Substitutions in a minibinder against an N-acetyltransferase domain

The target is an N-acetyltransferase domain-containing protein from Gammaproteobacteria.

Target sequence: MPWPYPTDGALTYLRDNALPAMARGEEWHWSIRLKSAPGQLIGNISLMNEQDNNRGFWLAPKWQGQGLMSEASAAVTEYWFKPLGRSVLRVPKAALNVGSRKLSQRTGMRLIGTDEGDFVSGRLPREIWEITREEWLQQR

Starting binder: QEKKIYVFNVNNDKKNIKVLVEFLKDLVKALKKELEKSKKLSPGLEKEIDEFMEELDELYKKLDR

Computed backbone of the complex, before any changes:
Amino acid sequence: MPWPYPTDGALTYLRDNALPAMARGEEWHWSIRLKSAPGQLIGNISLMNEQDNNRGFWLAPKWQGQGLMSEASAAVTEYWFKPLGRSVLRVPKAALNVGSRKLSQRTGMRLIGTDEGDFVSGRLPREIWEITREEWLQQR
Amino acid sequence: QEKKIYVFNVNNDKKNIKVLVEFLKDLVKALKKELEKSKKLSPGLEKEIDEFMEELDELYKKLDR
């Protein structure tokens, strides 16, 4: 599933992938809400025990492009490396998603490979991005 | 510049799973709203959303003993 999700792909992911993984205790979740209206959920971040797909998110279109996801992801990424004790974080990106690539670059991730992934629009090339615990600690 | 968002951890193991189900229901509602705004909410997709919401309600019921 590409990150950030297109809105219709996010629903499919939640039902078909996330809910079963939560039932197995293999996913962790954070909600993103407005401080001015905390009842208004505007997005989410998840962590997953999957090969090459460890972190995903969705943000409502109105709130995209404002740096909110970069700030929101910091605490969640810390949870991956510290409480969960993981050594590497990998995320897939659709190859055509320039905004998602920029987020990975800004947060210090490296492109390590490509493959094909299933997206709402069909099977497409995807990039695999990585950051290790050591690299993450050096950025702190 | 003060941050405009909270990032809430919904993985609290000492609270029952109700918080998780409420989070998922809120998220599905937000996604449904965006699908309506983009005119991508077909009757078939709406039925799938409603069925998923029912699944979440059943999970809530099973966990709320």

All structures and binding changes here are computed predictions, not laboratory measurements.

Problem: The starting binder is the first reference. How does a mutant with F52I and E55K in its second helix compare?

Solution: It scores below the reference. Binder F52 lies against target L14, R15 and L19, while E55 has no lasting contact. The mutant cannot be placed reliably, so losing the ring and reversing the charge are both possible causes.

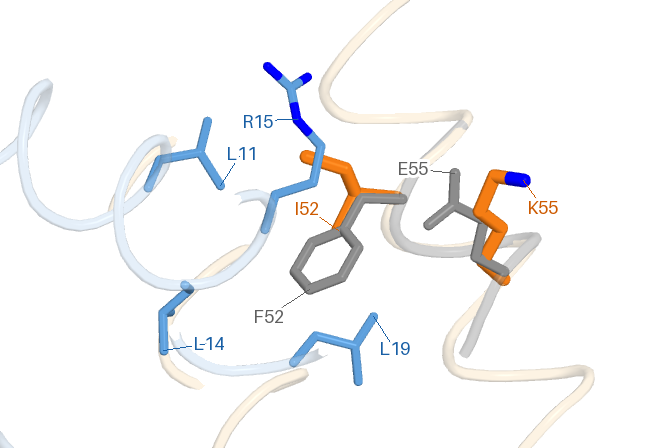
F52I and E55K overlaid on the reference pose near target L14, R15 and L19, with old side chains gray, new ones orange and target residues blue. Each close-up shows one of several predicted models, with close polar atoms joined by dashes; the text goes by what most predictions agree on, which may be fewer bonds.

Problem: What does F23S do in the binder's first helix?

Solution: The mutant scores below the reference. The phenylalanine covers target H29, S31, L41 and N44, and with serine the model finds no convincing complex. A small polar group probably leaves this broad patch unfilled.

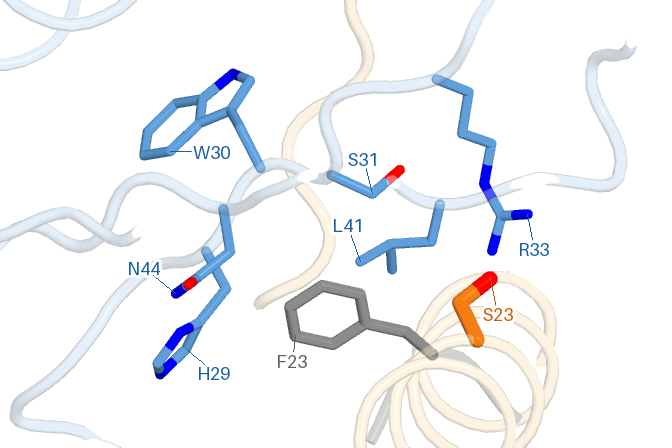
F23S overlaid on the reference pose near target H29, S31, L41 and N44.

Problem: How do I5V and N9F fare together in the binder's strand?

Solution: The pair scores above the reference and is carried forward. Binder V5 keeps isoleucine's contacts with target I32 and L68, trading R33 for E71 and A72. Where N9 meets only target W30, F9 also reaches W28. An aromatic ring plausibly suits two tryptophans, though neither substitution is tested alone.

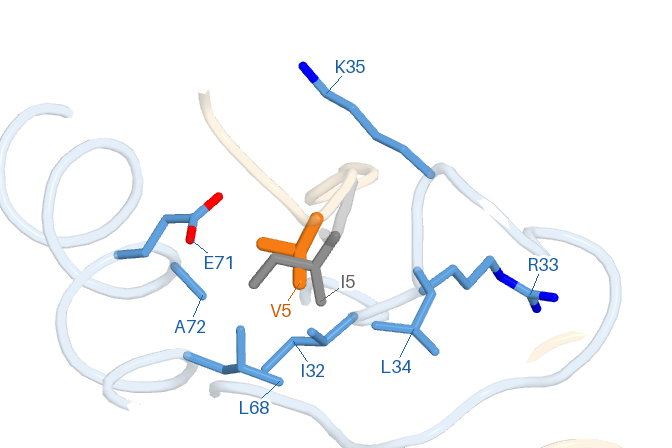
I5V with target I32, R33, L68, E71 and A72.

Problem: What follows from V10E, just past the strand?

Solution: This mutant falls below the reference. Glutamate retains valine's backbone hydrogen bond to target H29 and its contacts with H29 and W30, and adds a hydrogen bond to S31. The cost of partly burying a charge may outweigh that extra bond.

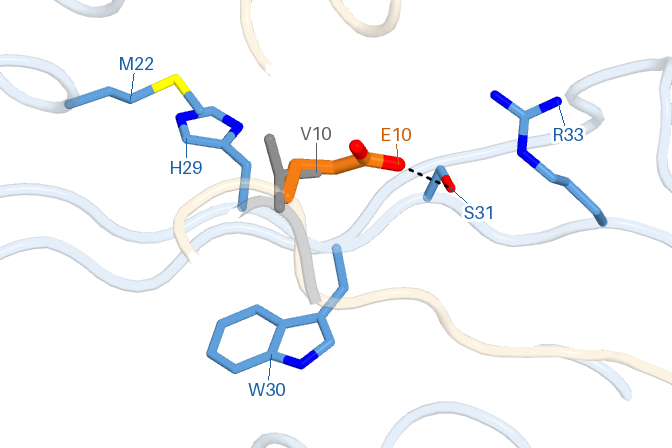
V10E with target H29, W30 and S31.

Problem: How does F9G in the strand compare?

Solution: It scores below the reference. The ring rests on target W28 and W30, whereas glycine only grazes H29 and W30. This suggests that the ring matters, although glycine's flexibility may also loosen the strand.

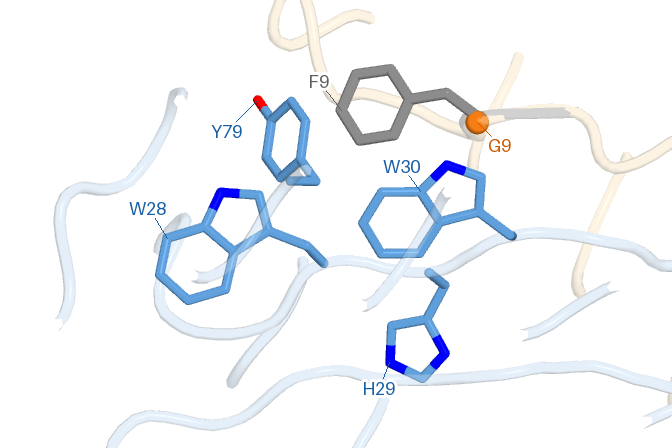
F9G with target W28, H29 and W30.

Problem: What is the effect of L20M in the first helix?

Solution: The mutant scores above the reference and replaces it. Leucine touches target L19 and M22, and methionine keeps both while extending to target A23. Its longer, flexible side chain seems to follow this hydrophobic helix surface better.

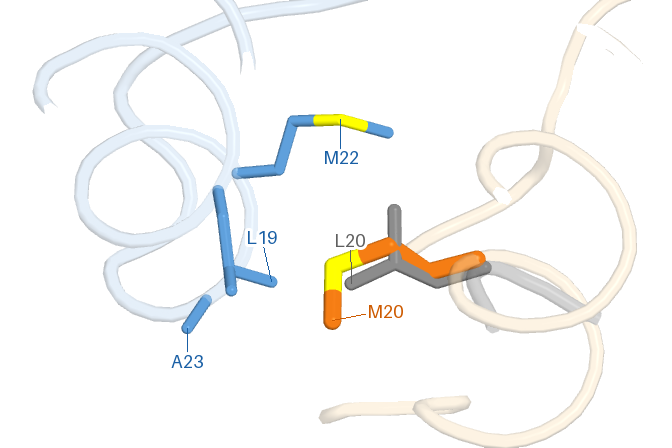
L20M with target L19, M22 and A23.

Problem: Where does E55Q, in the second helix, place the binder?

Solution: It scores about level with the reference, which stays. Glutamate only brushes target R15, and glutamine brushes R15 and L19. A charge at the fringe of the interface apparently contributes little.

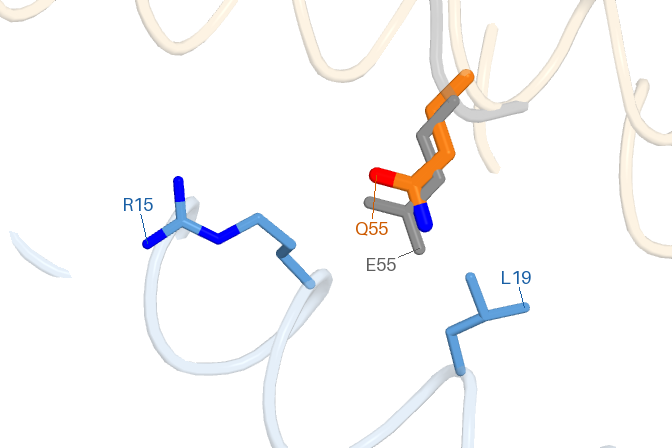
E55Q with target R15 and L19.

Problem: How does F23M fare in the first helix?

Solution: The score is below the reference. Methionine keeps the ring's contacts with target S31, L41 and N44 but loses M22 and H29, and the binder settles differently. Together with F23S, this suggests a need for a broad, flat side chain beyond hydrophobicity alone.

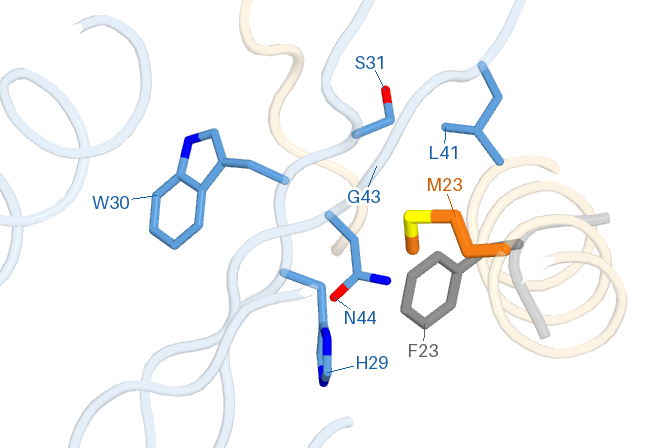
F23M with target H29, S31, L41 and N44, the old binder overlaid on the new pose.

Problem: What happens with D26N in the first helix and E48L in the second?

Solution: The mutant scores far below the reference. Binder D26 forms a salt bridge with target R33 and touches L41, while E48 pairs with target R15. Both bridges vanish as the binder moves: N26 meets W58 instead, and L48 has no consistent partner. Lost charge pairing is a likely cause, but the two shares cannot be separated.

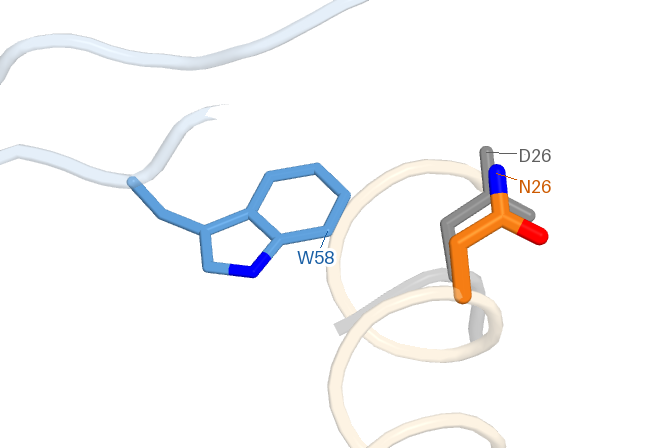
D26N with target W58, the old binder overlaid on the new pose.

Problem: What does Y6V do in the strand?

Solution: It scores about the same as the reference and is not kept. Valine gives up tyrosine's contact with target P38 but still touches K35 and preserves the backbone hydrogen bond to R33. This position seems to work mainly through its backbone, and valine suits strands well.

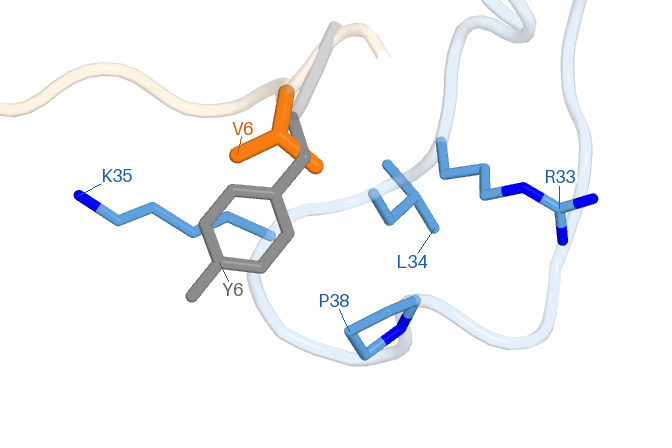
Y6V with target R33, K35 and P38.

Problem: How do F52W and L56R in the second helix compare?

Solution: Together they score on a par with the reference, so neither is retained. Binder F52 touches target L11, L14, R15 and L19, while W52 keeps only R15 and hydrogen-bonds to its backbone. L56 lies against target L19, which R56 merely skims. New contacts elsewhere, binder F9 with target Y79 and binder N11 with target M22, may offset the losses.

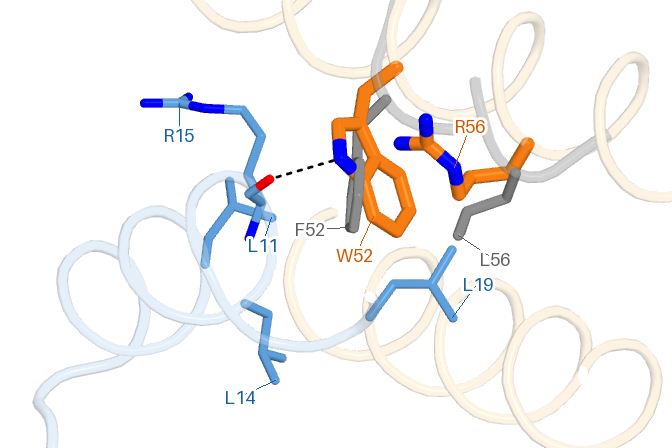
F52W and L56R with target L11, L14, R15 and L19.

Problem: What is the result of V10S, just past the strand?

Solution: This mutant lands far below the reference. Valine's backbone bond to target H29 and its contacts with H29 and W30 disappear, leaving serine faintly touching Y79. Considering V10E too, a nonpolar, branched side chain probably helps secure this end of the strand.

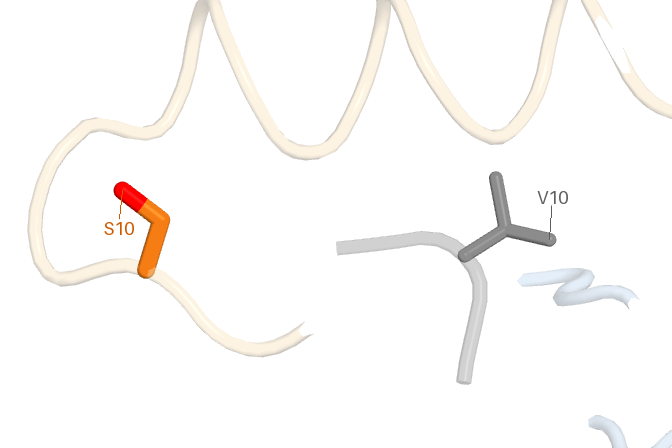
V10S, the old binder overlaid on the new pose, with no target residue near enough to draw.

Problem: How does the binder respond to V5E in the strand with E48R in the second helix?

Solution: It scores far below the reference. Binder V5 nestles among target I32, R33 and L68, whereas E5 only grazes K35. Position 48 swaps its salt bridge with target R15 for one with D8. The binder shifts, and its K4 and Y6 lose their backbone bonds to target K35 and R33. A charge at a largely hydrophobic site could unseat the strand, though E48R may contribute.

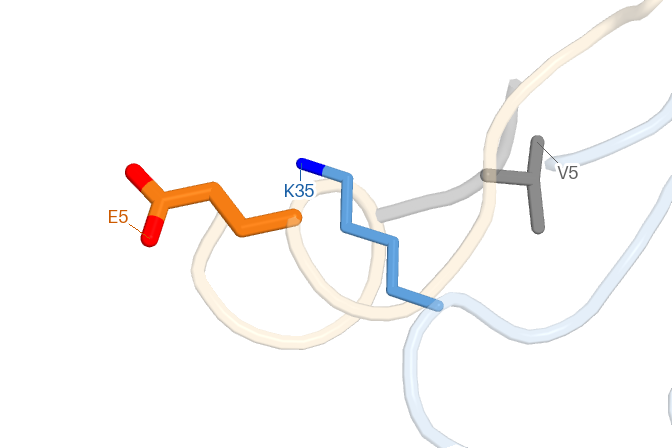
V5E with target K35, the old binder overlaid on the new pose.

Problem: What does L27V do in the first helix?

Solution: The score drops far below the reference. Leucine spans target L14, L41, N44 and W58, but valine reaches only the two leucines. The shorter side chain probably leaves a gap, and it is also less suited to a helix.

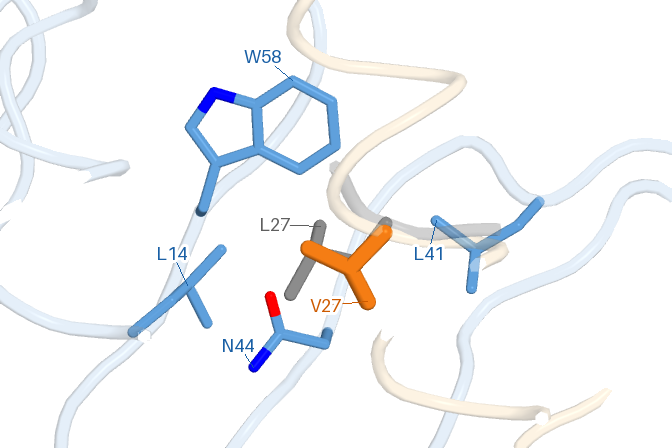
L27V with target L14, L41, N44 and W58.

Problem: How does A30D fare in the same helix?

Solution: The mutant scores far below the reference. Alanine sits against target W58, and the aspartate version yields no dependable placement. A larger, charged group is likely a poor fit against the tryptophan ring.

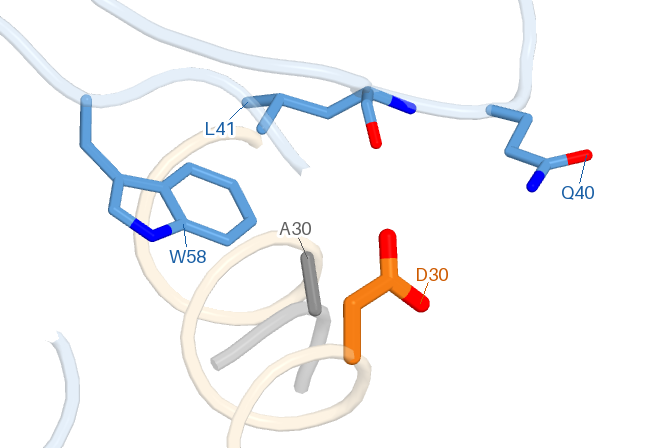
A30D overlaid on the reference pose near target Q40, L41 and W58.

Problem: What comes of N12E, in the loop after the strand?

Solution: It scores far above the reference and takes its place. Asparagine hydrogen-bonds to the backbone of target M22 and E27, while glutamate makes no persistent contact. Binder N11 now bonds to and touches target M22, and binder F9 reaches target Y79. The loop may settle better, but the same gains appear with F52W and L56R without benefit, so contacts do not fully explain the result.

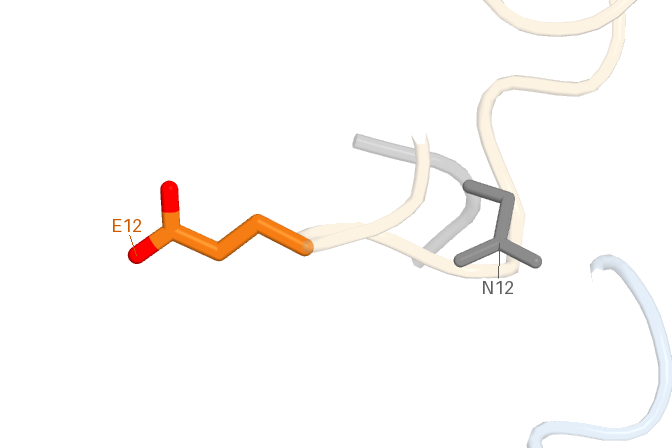
N12E, the old binder overlaid on the new pose, with no target residue near enough to draw.

Problem: How do K3E near the N-terminus and L31M in the first helix compare?

Solution: The pair scores roughly level with the reference and is set aside. Like lysine, binder E3 touches target E71. It gains a salt bridge and a backbone hydrogen bond with target K35, perhaps offset by repulsion from E71. Binder M31 meets target W58 just as leucine does.

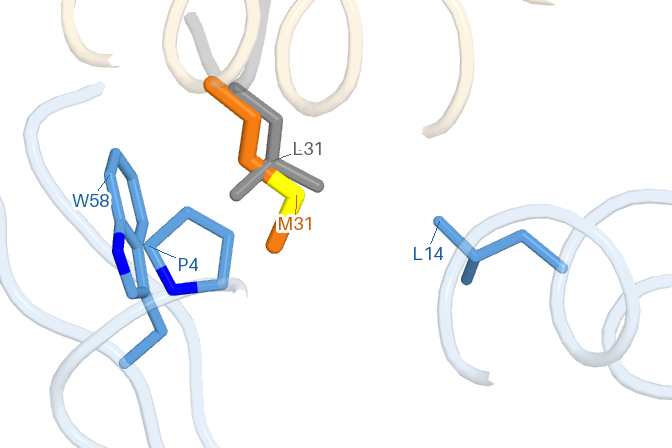
L31M with target P4, L14 and W58.

Problem: What do K3H and K4F do near the N-terminus?

Solution: They score about even with the reference, which stands. Binder H3 keeps lysine's contact with target E71 and adds a backbone hydrogen bond to K35. F4 preserves the backbone pairing with target K35 and exchanges a contact with L68 for a backbone bond to E71. Side-chain identity seems to matter little here.

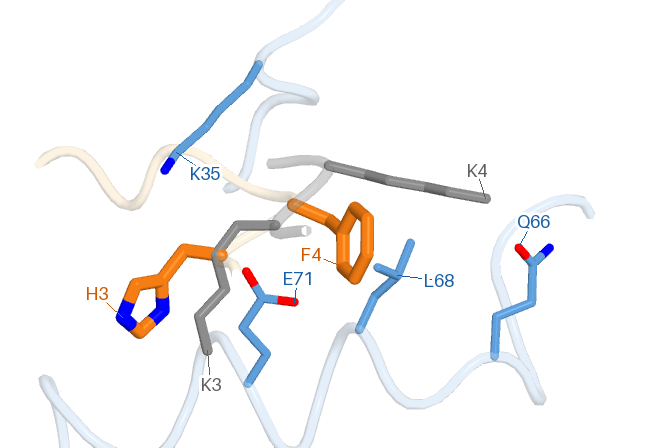
K3H and K4F with target K35, L68 and E71.

The best design carries I5V, N9F, L20M and N12E. It scores far above the starting binder, and its interface is predicted with confidence.

Final binder: QEKKVYVFFVNEDKKNIKVMVEFLKDLVKALKKELEKSKKLSPGLEKEIDEFMEELDELYKKLDR

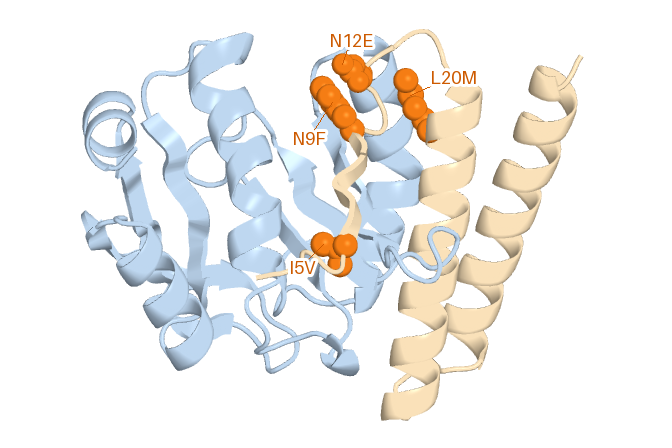
The whole final complex, with the target pale blue, the binder pale orange and the substituted side chains as orange spheres.

The predictions favor a binder strand whose positions 4, 6, 8 and 10 pair through the backbone with target K35, R33, S31 and H29. Along it, they favor valine at 5 near target I32 and L68, an aromatic ring at 9 against W28 and W30, and valine at 10. In the following loop, glutamate is preferred to asparagine at 12, despite lacking a steady contact.

In the binder's first helix, the model prefers methionine at 20 against target L19, M22 and A23, phenylalanine at 23 over H29 and L41, leucine at 27 reaching N44 and W58, and alanine at 30 beside W58. Acids at binder 26 and 48 and an aromatic ring at 52 seem worth keeping, though that evidence comes only from paired substitutions. Binder positions 3, 4, 6, 31 and 55 tolerate the changes tried. For predicted binding, avoid shrinking binder residues 9, 23 or 27, putting polar groups at 10, or adding charge at 30 and probably 5.